Student: How does an antibody grip a surface that mixes glycine-rich loops, exposed backbone, charges and hydrophobic side chains? The target is a DUF3617 family protein from Sphingomonadales: MTSKLPFAVTAFAAALSAATPAAAAPLSTWYGRYAYSESLGRIGGAPGEGPAAFVDHVLTIGRNGCTLTRQGFQTNQRIRCTVTPQGQSAIVKFYAFDSGAARGPRFSRGQPLLTLTRSGPRLLTRWQGVTRMDGTRPTQVAFRRQ

The starting antibody Fv is: VH: QVQLQESGPGLVKPSETLSLTCTVSGGSISSGLYFWGWIRQPPGKGLEWIGSIFYDGATNYNPSLKSRVTISVDTSKNQFSLKMNSMTAADTAVYYCARHELKRTDKKKKIHENFLDYWGQGTLVTVSS VL: QSALTQPPSVSGAPGQRVAISCTGSSAKVFGGYDVHWYQQLPRTAPKLLIYGNNKRPSGVPDRFSGSQSGTSASLVITGLQPEDEADYFCQSLDFSANAYVFGTGTKVTVL

Backbone model:
């Protein structure tokens, strides 16, 4: 059996050049108002009775900045955010609570809150630094453009 | 076992701001589905809910008080706080902090009941010159 | 402001049954919302006694029971004991105001 020649492990100074990463889409391509209504079910009474309870999550991205508002059952909150485009995605990052209502290690400036991906008329979200009011961090929740 | 303890001044002058802090031990403010609330009771009288806060700063206030009330949370200290502006003699009361448990009772999409399962021992606040 | 109305006082001898009503002033307060009950012993903080209309937390004796129908709820104490002498408060939600409301309170006296 003849041994094969060693691979040419030398010295092409051309490392395998990774293709130049595609530039991130401009921030303005993410501008819009996006809404998601979280159903909490019905309150009080026997199962299936009572009023339906919701929390409406609204993400607004525009020239004047980013806000994430959460309003509904037992909830009224406004978060100021920033948005960093990253490839075909964007990262929504914590900036401040509008009223200064909460502090702590989970709310550091620049902390990722949501990762955004487009899917036709929908904005798919992966939840990171924020939870739904049921305490979950879903990997894929669709916000609808308004 | 979760325990709550109120702290702050027992005496406040009229027109000044009350500032109280509730320290939570035996559990984390940032875990679970809990709201953290303030309730007051004038001497010899009933209970009045002031407001509640979620760990992420989502608030809900008694409409009759909301113009002068601010509740805040500091998860790094495991504390939440009450500020009430423009205090008068009518605001003399025992102030309690408490936890609202939000508890799913079954899988039929009924939300959890929103009851106060742990209370601090209370602190008397007197408004007097 | 919405209120829940309770009788100011009820009394009974040891071993007897007492009942405390809690009545909503509008359908928006009770219209299918859960009612919770708290016991307040003299000079102490309130303590959860009944939640979700009729559920007992761990450590609450089964002589305490609750029910809810329409705009009214009831707390029943059977086999009344001397240590049951306390103030009792109901609590519910005014959904339209997004506000928790307490009952006016009932003093239970054990004779």
């Amino acid at each position: 059996m003849t041994s094969k020649l060693p691979f040419a492990v030398t010295a092409f100074a051309a490392a395998l050049s990774a293709a130049t990463p595609a530039a991130a889409a401009p921030l303005s391509t993410w501008y819009g108002r996006y809404a998601y209504s979280e159903s909490l079910g019905r309150i009080g009474g026997a199962p299936g009775e009572g009023p339906a309870a919701f929390v409406d999550h609204v993400l607004t991205i525009g020239r004047n900045g980013c806000t994430l508002t959460r309003q509904g059952f037992q909830t009224n909150q406004r978060i100021r955010c920033t948005v960093t485009p990253q490839g075909q995605s964007a990262i929504v990052k914590f900036y401040a609570f509008d009223s200064g209502a909460a502090r702590g290690p989970r709310f550091s400036r620049g902390q990722p809150l949501l990762t955004l991906t487009r899917s036709g008329p929908r904005l798919l979200t992966r939840w990171q630094g924020v939870t739904r009011m049921d305490g979950t961090r879903p990997t894929q929740v669709a916000f609808r453009r308004q | 076992q979760v325990q709550l303890q109120e702290s702050g001044p027992g005496l406040v002058k009229p027109s000044e701001t009350l500032s109280l802090t509730c320290t939570v031990s035996g559990g984390s403010i940032s875990s679970g589905l809990y709201f953290w609330g303030w309730i007051r009771q004038p001497p010899g009288k009933g209970l009045e809910w002031i407001g509640s806060i979620f760990y992420d700063g989502a608030t809900n206030y008694n409409p009759s008080l909301k113009s002068r009330v601010t509740i805040s949370v500091d998860t790094s200290k495991n504390q939440f706080s009450l500020k009430m502006n423009s205090m008068t003699a009518a605001d003399t009361a025992v102030y309690y902090c408490a936890r609202h448990e939000l508890k799913r009772t079954d899988k039929k999409k009924k939300i959890h009941e929103n009851f106060l399962d742990y209370w601090g021992q209370g602190t008397l606040v007197t408004v007097s010159s | 402001q919405s209120a829940l109305t309770q009788p100011p006082s009820v009394s009974g001898a040891p071993g007897q049954r007492v009942a405390i009503s809690c009545t909503g002033s509008s359908a928006k307060v009770f219209g299918g919302y859960d009612v919770h009950w708290y016991q307040q012993l003299p000079r102490t903080a309130p303590k959860l006694l009944i939640y979700g209309n009729n559920k007992r937390p761990s450590g609450v004796p089964d002589r305490f029971s609750g029910s809810q129908s329409g705009t009214s709820a009831s707390l029943v104490i059977t086999g009344l004991q001397p240590e049951d002498e306390a103030d009792y408060f109901c609590q519910s939600l005014d959904f339209s105001a997004n506000a928790y409301v307490f009952g006016t309170g009932t003093k239970v006296t054990v004779l």

Tutor: It has to satisfy polar groups while covering greasy ones. All structures and outcomes here are computed, with no affinity measured. HC and LC mark the antibody's heavy and light chains, each numbered sequentially; unprefixed residues are the target's. Each round is compared with the baseline, the best design so far.

Student: What comes of isoleucine in place of HC Phe35, glycine in place of LC Phe95 and serine in place of LC Tyr100?

Tutor: A large predicted loss, with no reliable binding pose. HC Phe35 and LC Tyr100 rest against Gln74, the tyrosine also hydrogen-bonding to it, while LC Phe95 covers Ile43, Pro51 and Phe73. Removing these rings together probably hollows out the interface.

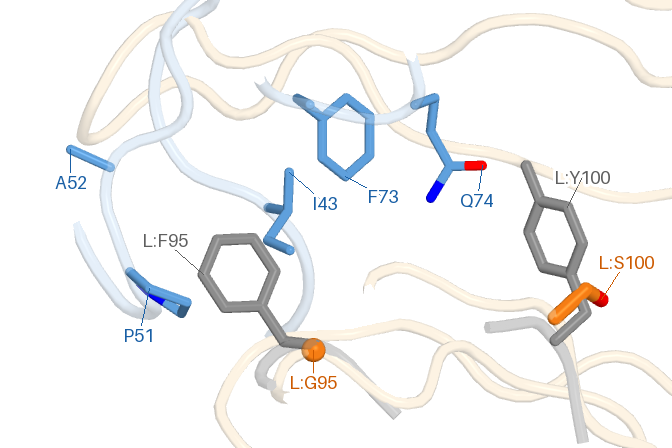
Glycine in place of LC Phe95 and serine in place of LC Tyr100, overlaid on the earlier pose, with old side chains gray, new orange, and target residues including Phe73 and Gln74 blue. In every panel, a dashed line is a polar contact in that particular model; only those that persist from model to model count as bonds in the text.

Student: And serine in place of HC Thr59?

Tutor: It is predicted to be beneficial and joins the baseline. This CDR-H2 residue keeps its backbone pairing with Asn76, and its backbone now also bonds to that side chain. Shedding the methyl may let it settle better, although LC Gly32 loses its bond to Gly45.

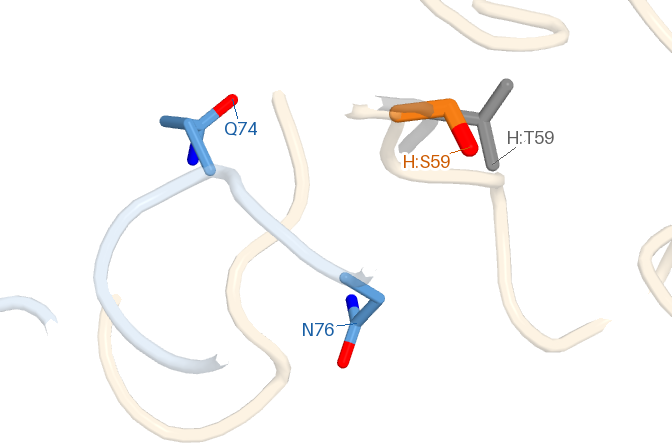
Serine in place of HC Thr59, beside Gln74 and Asn76.

Student: Aspartate in place of HC Ser30, arginine in place of HC Gly57 and glutamine in place of HC Lys109?

Tutor: That is predicted to be strongly deleterious, leaving no dependable pose. The originals only graze the target. HC Gly57 lies near Asn76 and Gln77, where arginine might not fit, but its effect isn't isolated.

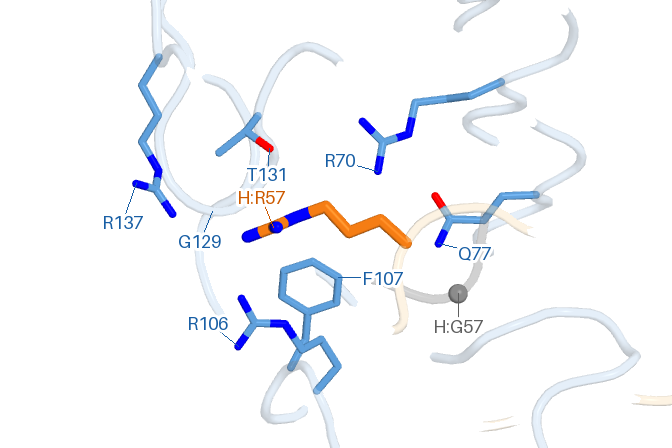
Arginine in place of HC Gly57, with Arg70, Gln77 and Arg106.

Student: What about glycine in place of LC Asn98?

Tutor: It comes out far behind in the prediction. This CDR-L3 asparagine hydrogen-bonds to the Gly72 and Gln74 backbones and the Gln74 side chain. Glycine lacks that amide, plausibly explaining why no convincing pose emerges.

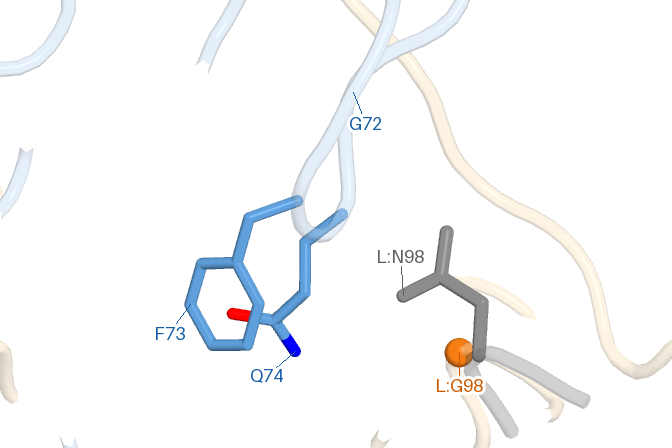
Glycine in place of LC Asn98, near Gly72, Phe73 and Gln74.

Student: Valine in place of HC Thr105, aspartate in place of HC Glu113 and leucine in place of LC Tyr33?

Tutor: A predicted gain, and all are kept. Neither HC position makes steady contact before or after. LC Leu33 retains Ile43 and adds Pro51, while LC Phe95 picks up Ala53 and Phe73. Leucine may suit this hydrophobic patch, though the credit belongs to the set.

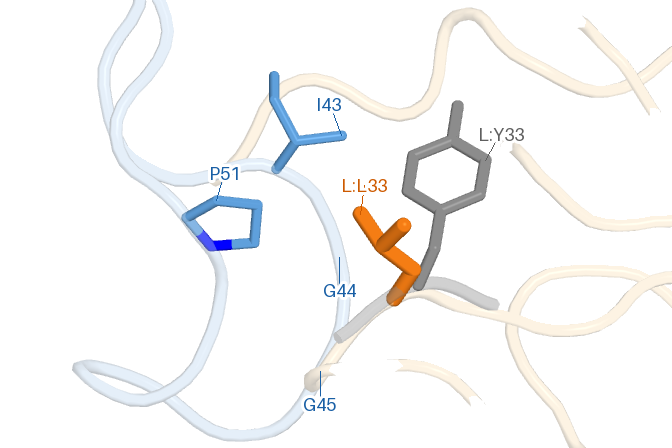
Leucine in place of LC Tyr33, near Ile43 and Pro51.

Student: How does asparagine in place of LC Gly31 fare?

Tutor: It is predicted to be neutral, so the baseline stands. Either residue merely brushes Gly50 and Pro51.

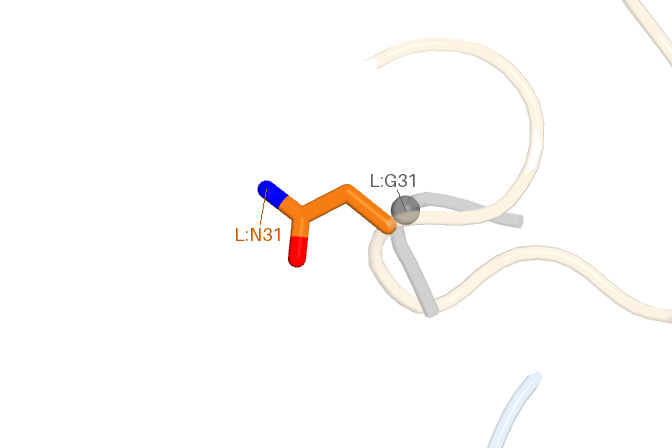
Asparagine in place of LC Gly31, with no target residue close enough to draw.

Student: Tyrosine in place of HC His112?

Tutor: It is predicted to be harmless but no improvement, and isn't kept. Unlike the loosely placed histidine, tyrosine lies against Leu40 and pairs its backbone with Arg42 and Gly44. LC Tyr100 loses its Gln74 hydrogen bond, however, perhaps offsetting that.

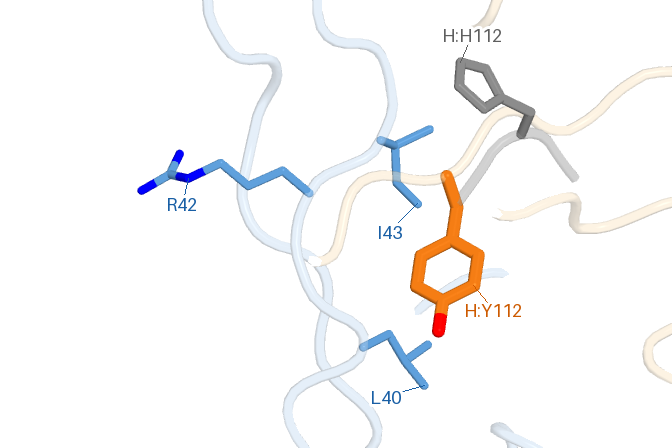
Tyrosine in place of HC His112, beside Leu40, Arg42 and Ile43.

Student: And lysine in place of LC Asn98?

Tutor: That is expected to reduce affinity sharply, and gives no trustworthy pose. Long, charged and unable to accept hydrogen bonds, lysine probably cannot reproduce the amide's bonding to Gly72 and Gln74.

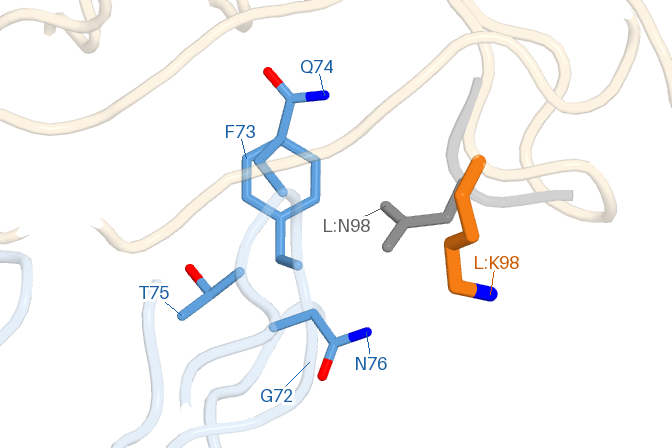
Lysine in place of LC Asn98, near Gly72, Gln74 and Asn76.

Student: Leucine in place of HC Arg104?

Tutor: The predicted loss is large. Both residues only skim Asp134, so local contacts don't explain it. Elsewhere, HC Ser59 loses its added Asn76 bond, and the framework's HC Ser72 and HC Val73 release Ala101.

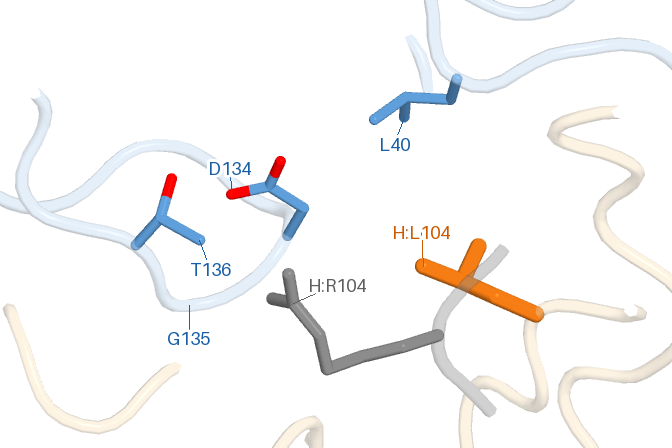
Leucine in place of HC Arg104, with Leu40, Asp134 and Gly135.

Student: What of glycine in place of HC Asp56, arginine in place of LC Gly31 and threonine in place of LC Leu33?

Tutor: Together they are predicted to be very harmful, with no settled pose. HC Asp56 forms a salt bridge with Arg70, and LC Leu33 covers Ile43 and Pro51. Losing the charge or the hydrophobic cover could be responsible, as could the added arginine.

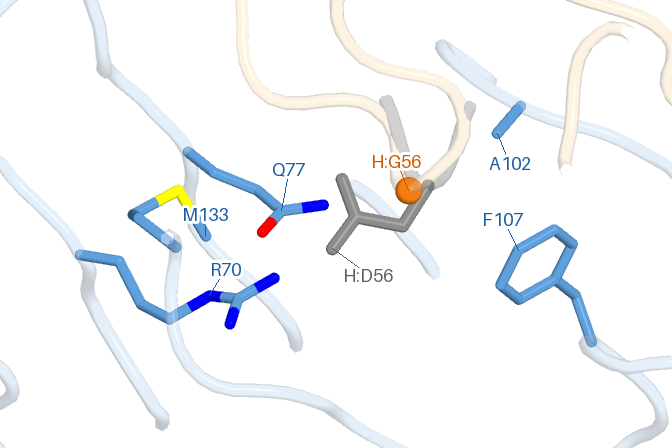
Glycine in place of HC Asp56, overlaid on the earlier pose near Arg70, Gln77 and Phe107.

Student: Phenylalanine in place of HC Tyr55, threonine in place of HC Ile111 and tyrosine in place of HC His112?

Tutor: This comes out ahead in the prediction and becomes the baseline. HC Phe55 gives up the hydrogen bond to Arg106 but still leans on it and adds Thr131. HC Thr111 abandons isoleucine's packing against Leu40 and Ile43, while HC Tyr112 takes over Leu40 and pairs with the Arg42 and Gly44 backbones. Since that tyrosine alone is neutral, the gain seems to need at least one companion.

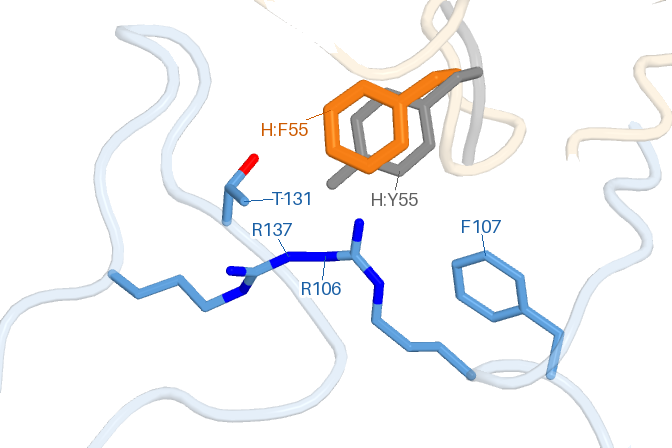
Phenylalanine in place of HC Tyr55, beside Arg106 and Thr131.

Student: Phenylalanine in place of HC Leu33, isoleucine in place of HC Asp106 and tyrosine in place of LC Phe95?

Tutor: They fall far behind in the prediction. HC Phe33 reaches Met133 as well as Asp134, but HC Ile106 loses Pro47. LC Tyr95 trades Ala53 and Phe73 for Ile43 and a bond to the Ala52 backbone; its hydroxyl may pull the ring off a better seat.

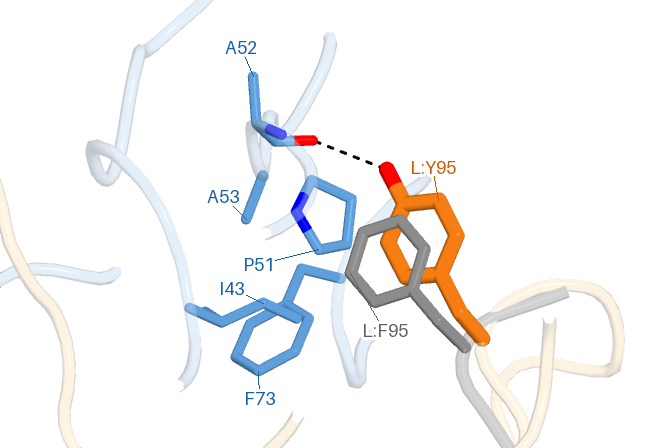
Tyrosine in place of LC Phe95, with Pro51, Ala52 and Phe73.

Student: How about tyrosine in place of HC Gly32, isoleucine in place of HC Leu116 and glycine in place of LC Asp34?

Tutor: These are expected to enhance affinity, and all carry forward. Where glycine has no lasting contact, HC Tyr32 in CDR-H1 hydrogen-bonds to Arg106 and spreads over Thr131, Met133, Asp134 and Gly135. HC position 116 stays off the target, and LC Gly34 largely surrenders aspartate's hold on Gly44 and Gly45. The tyrosine is the likeliest contributor, though it isn't tested alone.

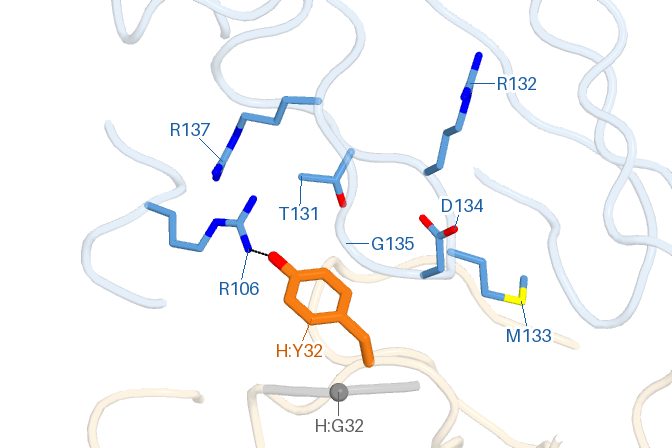
Tyrosine in place of HC Gly32, among Arg106, Thr131, Met133 and Asp134.

Student: Leucine in place of HC Asp56, isoleucine in place of LC Leu33 and threonine in place of LC Gly52?

Tutor: A heavy predicted loss follows, without a credible pose. Leucine cannot form the Arg70 salt bridge, again suggesting the acid matters. Altered packing at Ile43 and Pro51, or crowding near Gly45, could also contribute.

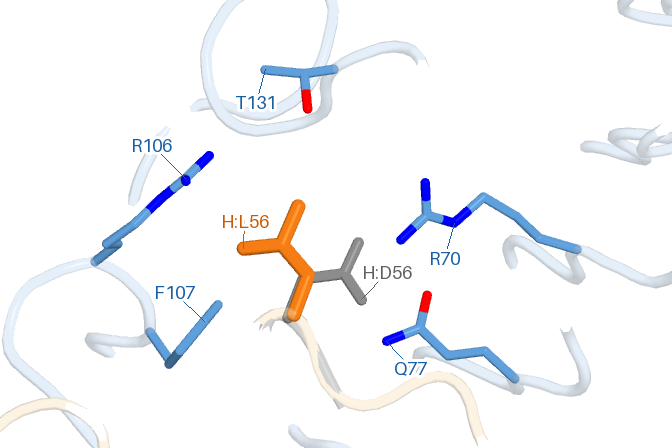
Leucine in place of HC Asp56, overlaid on the earlier pose near Arg70 and Phe107.

Student: And phenylalanine in place of HC Leu33 by itself?

Tutor: It comes out level in the prediction, so leucine stays. The ring keeps Asp134 but drops Met133. This hints that the earlier loss involving it comes from its companions, although the baseline differs.

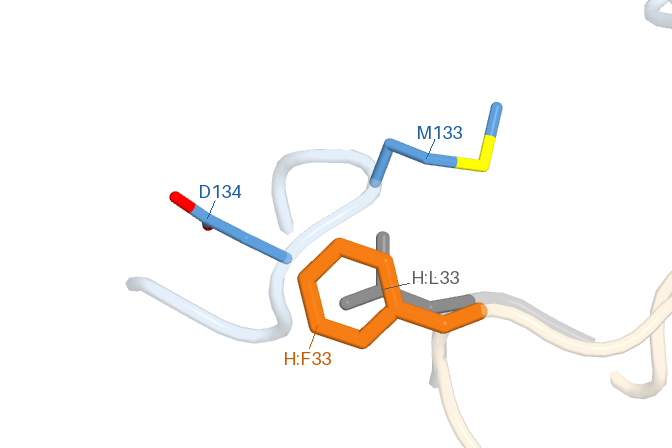
Phenylalanine in place of HC Leu33, beside Met133 and Asp134.

Student: Alanine in place of HC Ser59?

Tutor: It is predicted to be markedly deleterious. Backbone pairing with Asn76 survives, but the added bond disappears, as do HC Asn60's bond to Asn76 and LC Asn98's backbone bond to Gln74. A hydroxyl without threonine's methyl may help organize this network indirectly.

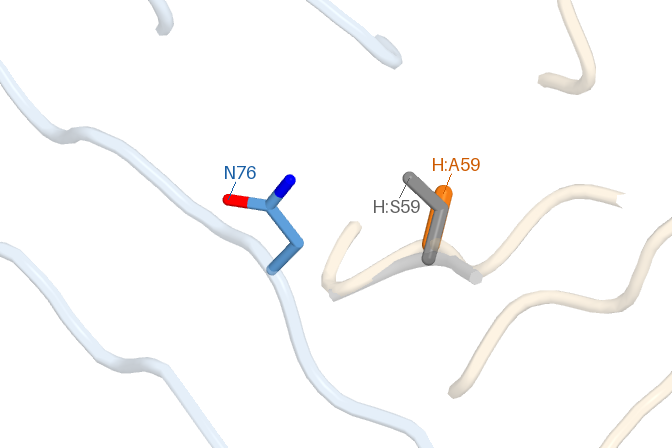
Alanine in place of HC Ser59, beside Asn76.

Student: Valine in place of HC Leu33, tryptophan in place of HC Ala58 and asparagine in place of HC Ser59?

Tutor: The combination is expected to reduce affinity greatly. HC Trp58 adds contacts with Arg70 and Met133 and a hydrogen bond to Gln77. But HC Val33 lets go of Met133 and Asp134, and HC Asn59 loses the same Asn76 bond as alanine. Those losses may outweigh the new packing.

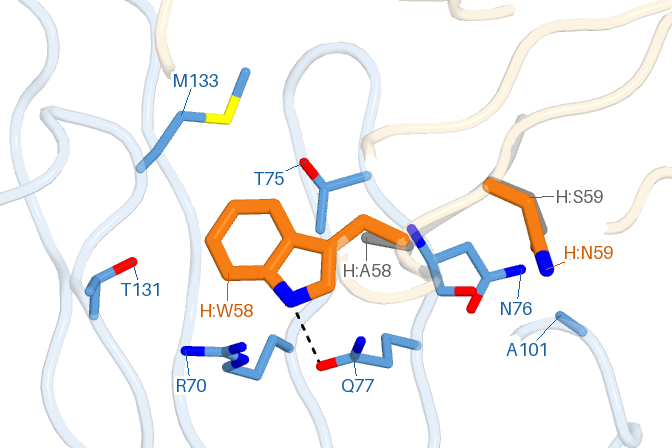
Tryptophan in place of HC Ala58 and asparagine in place of HC Ser59, near Arg70, Asn76, Gln77 and Met133.

Student: Which design is best overall?

Tutor: The one carrying HC Tyr32, HC Phe55, HC Ser59, HC Val105, HC Thr111, HC Tyr112, HC Asp113, HC Ile116, LC Leu33 and LC Gly34. It comes out far ahead of the start in the prediction, with a confidently modelled interface: VH: QVQLQESGPGLVKPSETLSLTCTVSGGSISSYLYFWGWIRQPPGKGLEWIGSIFFDGASNYNPSLKSRVTISVDTSKNQFSLKMNSMTAADTAVYYCARHELKRVDKKKKTYDNFIDYWGQGTLVTVSS VL: QSALTQPPSVSGAPGQRVAISCTGSSAKVFGGLGVHWYQQLPRTAPKLLIYGNNKRPSGVPDRFSGSQSGTSASLVITGLQPEDEADYFCQSLDFSANAYVFGTGTKVTVL

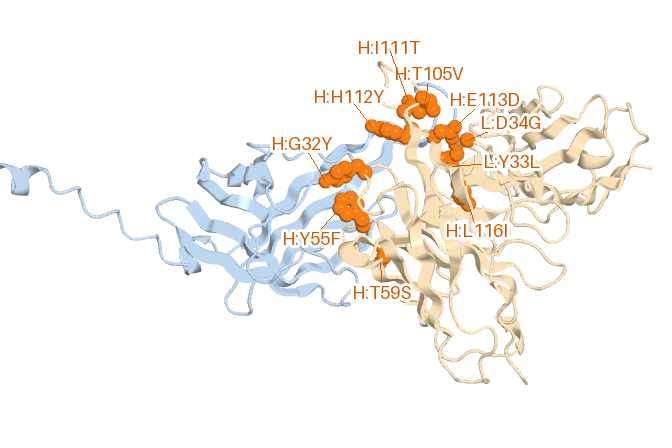
The whole final complex, target pale blue and binder pale orange, with side chains that differ from the start as orange spheres.

Student: So what does this target want from a binder?

Tutor: The predictions favor precisely fitting polar residues along Gly72 to Asn76: asparagine at LC 98 and serine at HC 59, both supported by single replacements. Grouped replacements suggest an acid at HC 56 facing Arg70, aromatics at HC 32 and HC 55 beside Arg106, and rings at HC 35 and LC 100 around Gln74. They also point to leucine at LC 33 and phenylalanine at LC 95 for the Ile43, Pro51 and Phe73 patch. Backbone pairing completes the modelled grip, from CDR-H3 to Arg42 and Gly44 and from the HC framework to Ala101 and Arg103.

The predictions argue against stripping those rings, removing that acid or disturbing the polar network. They also favor keeping HC Arg104 despite its slight contact: a residue that scarcely meets the target can matter, and added contacts need not bring a predicted gain.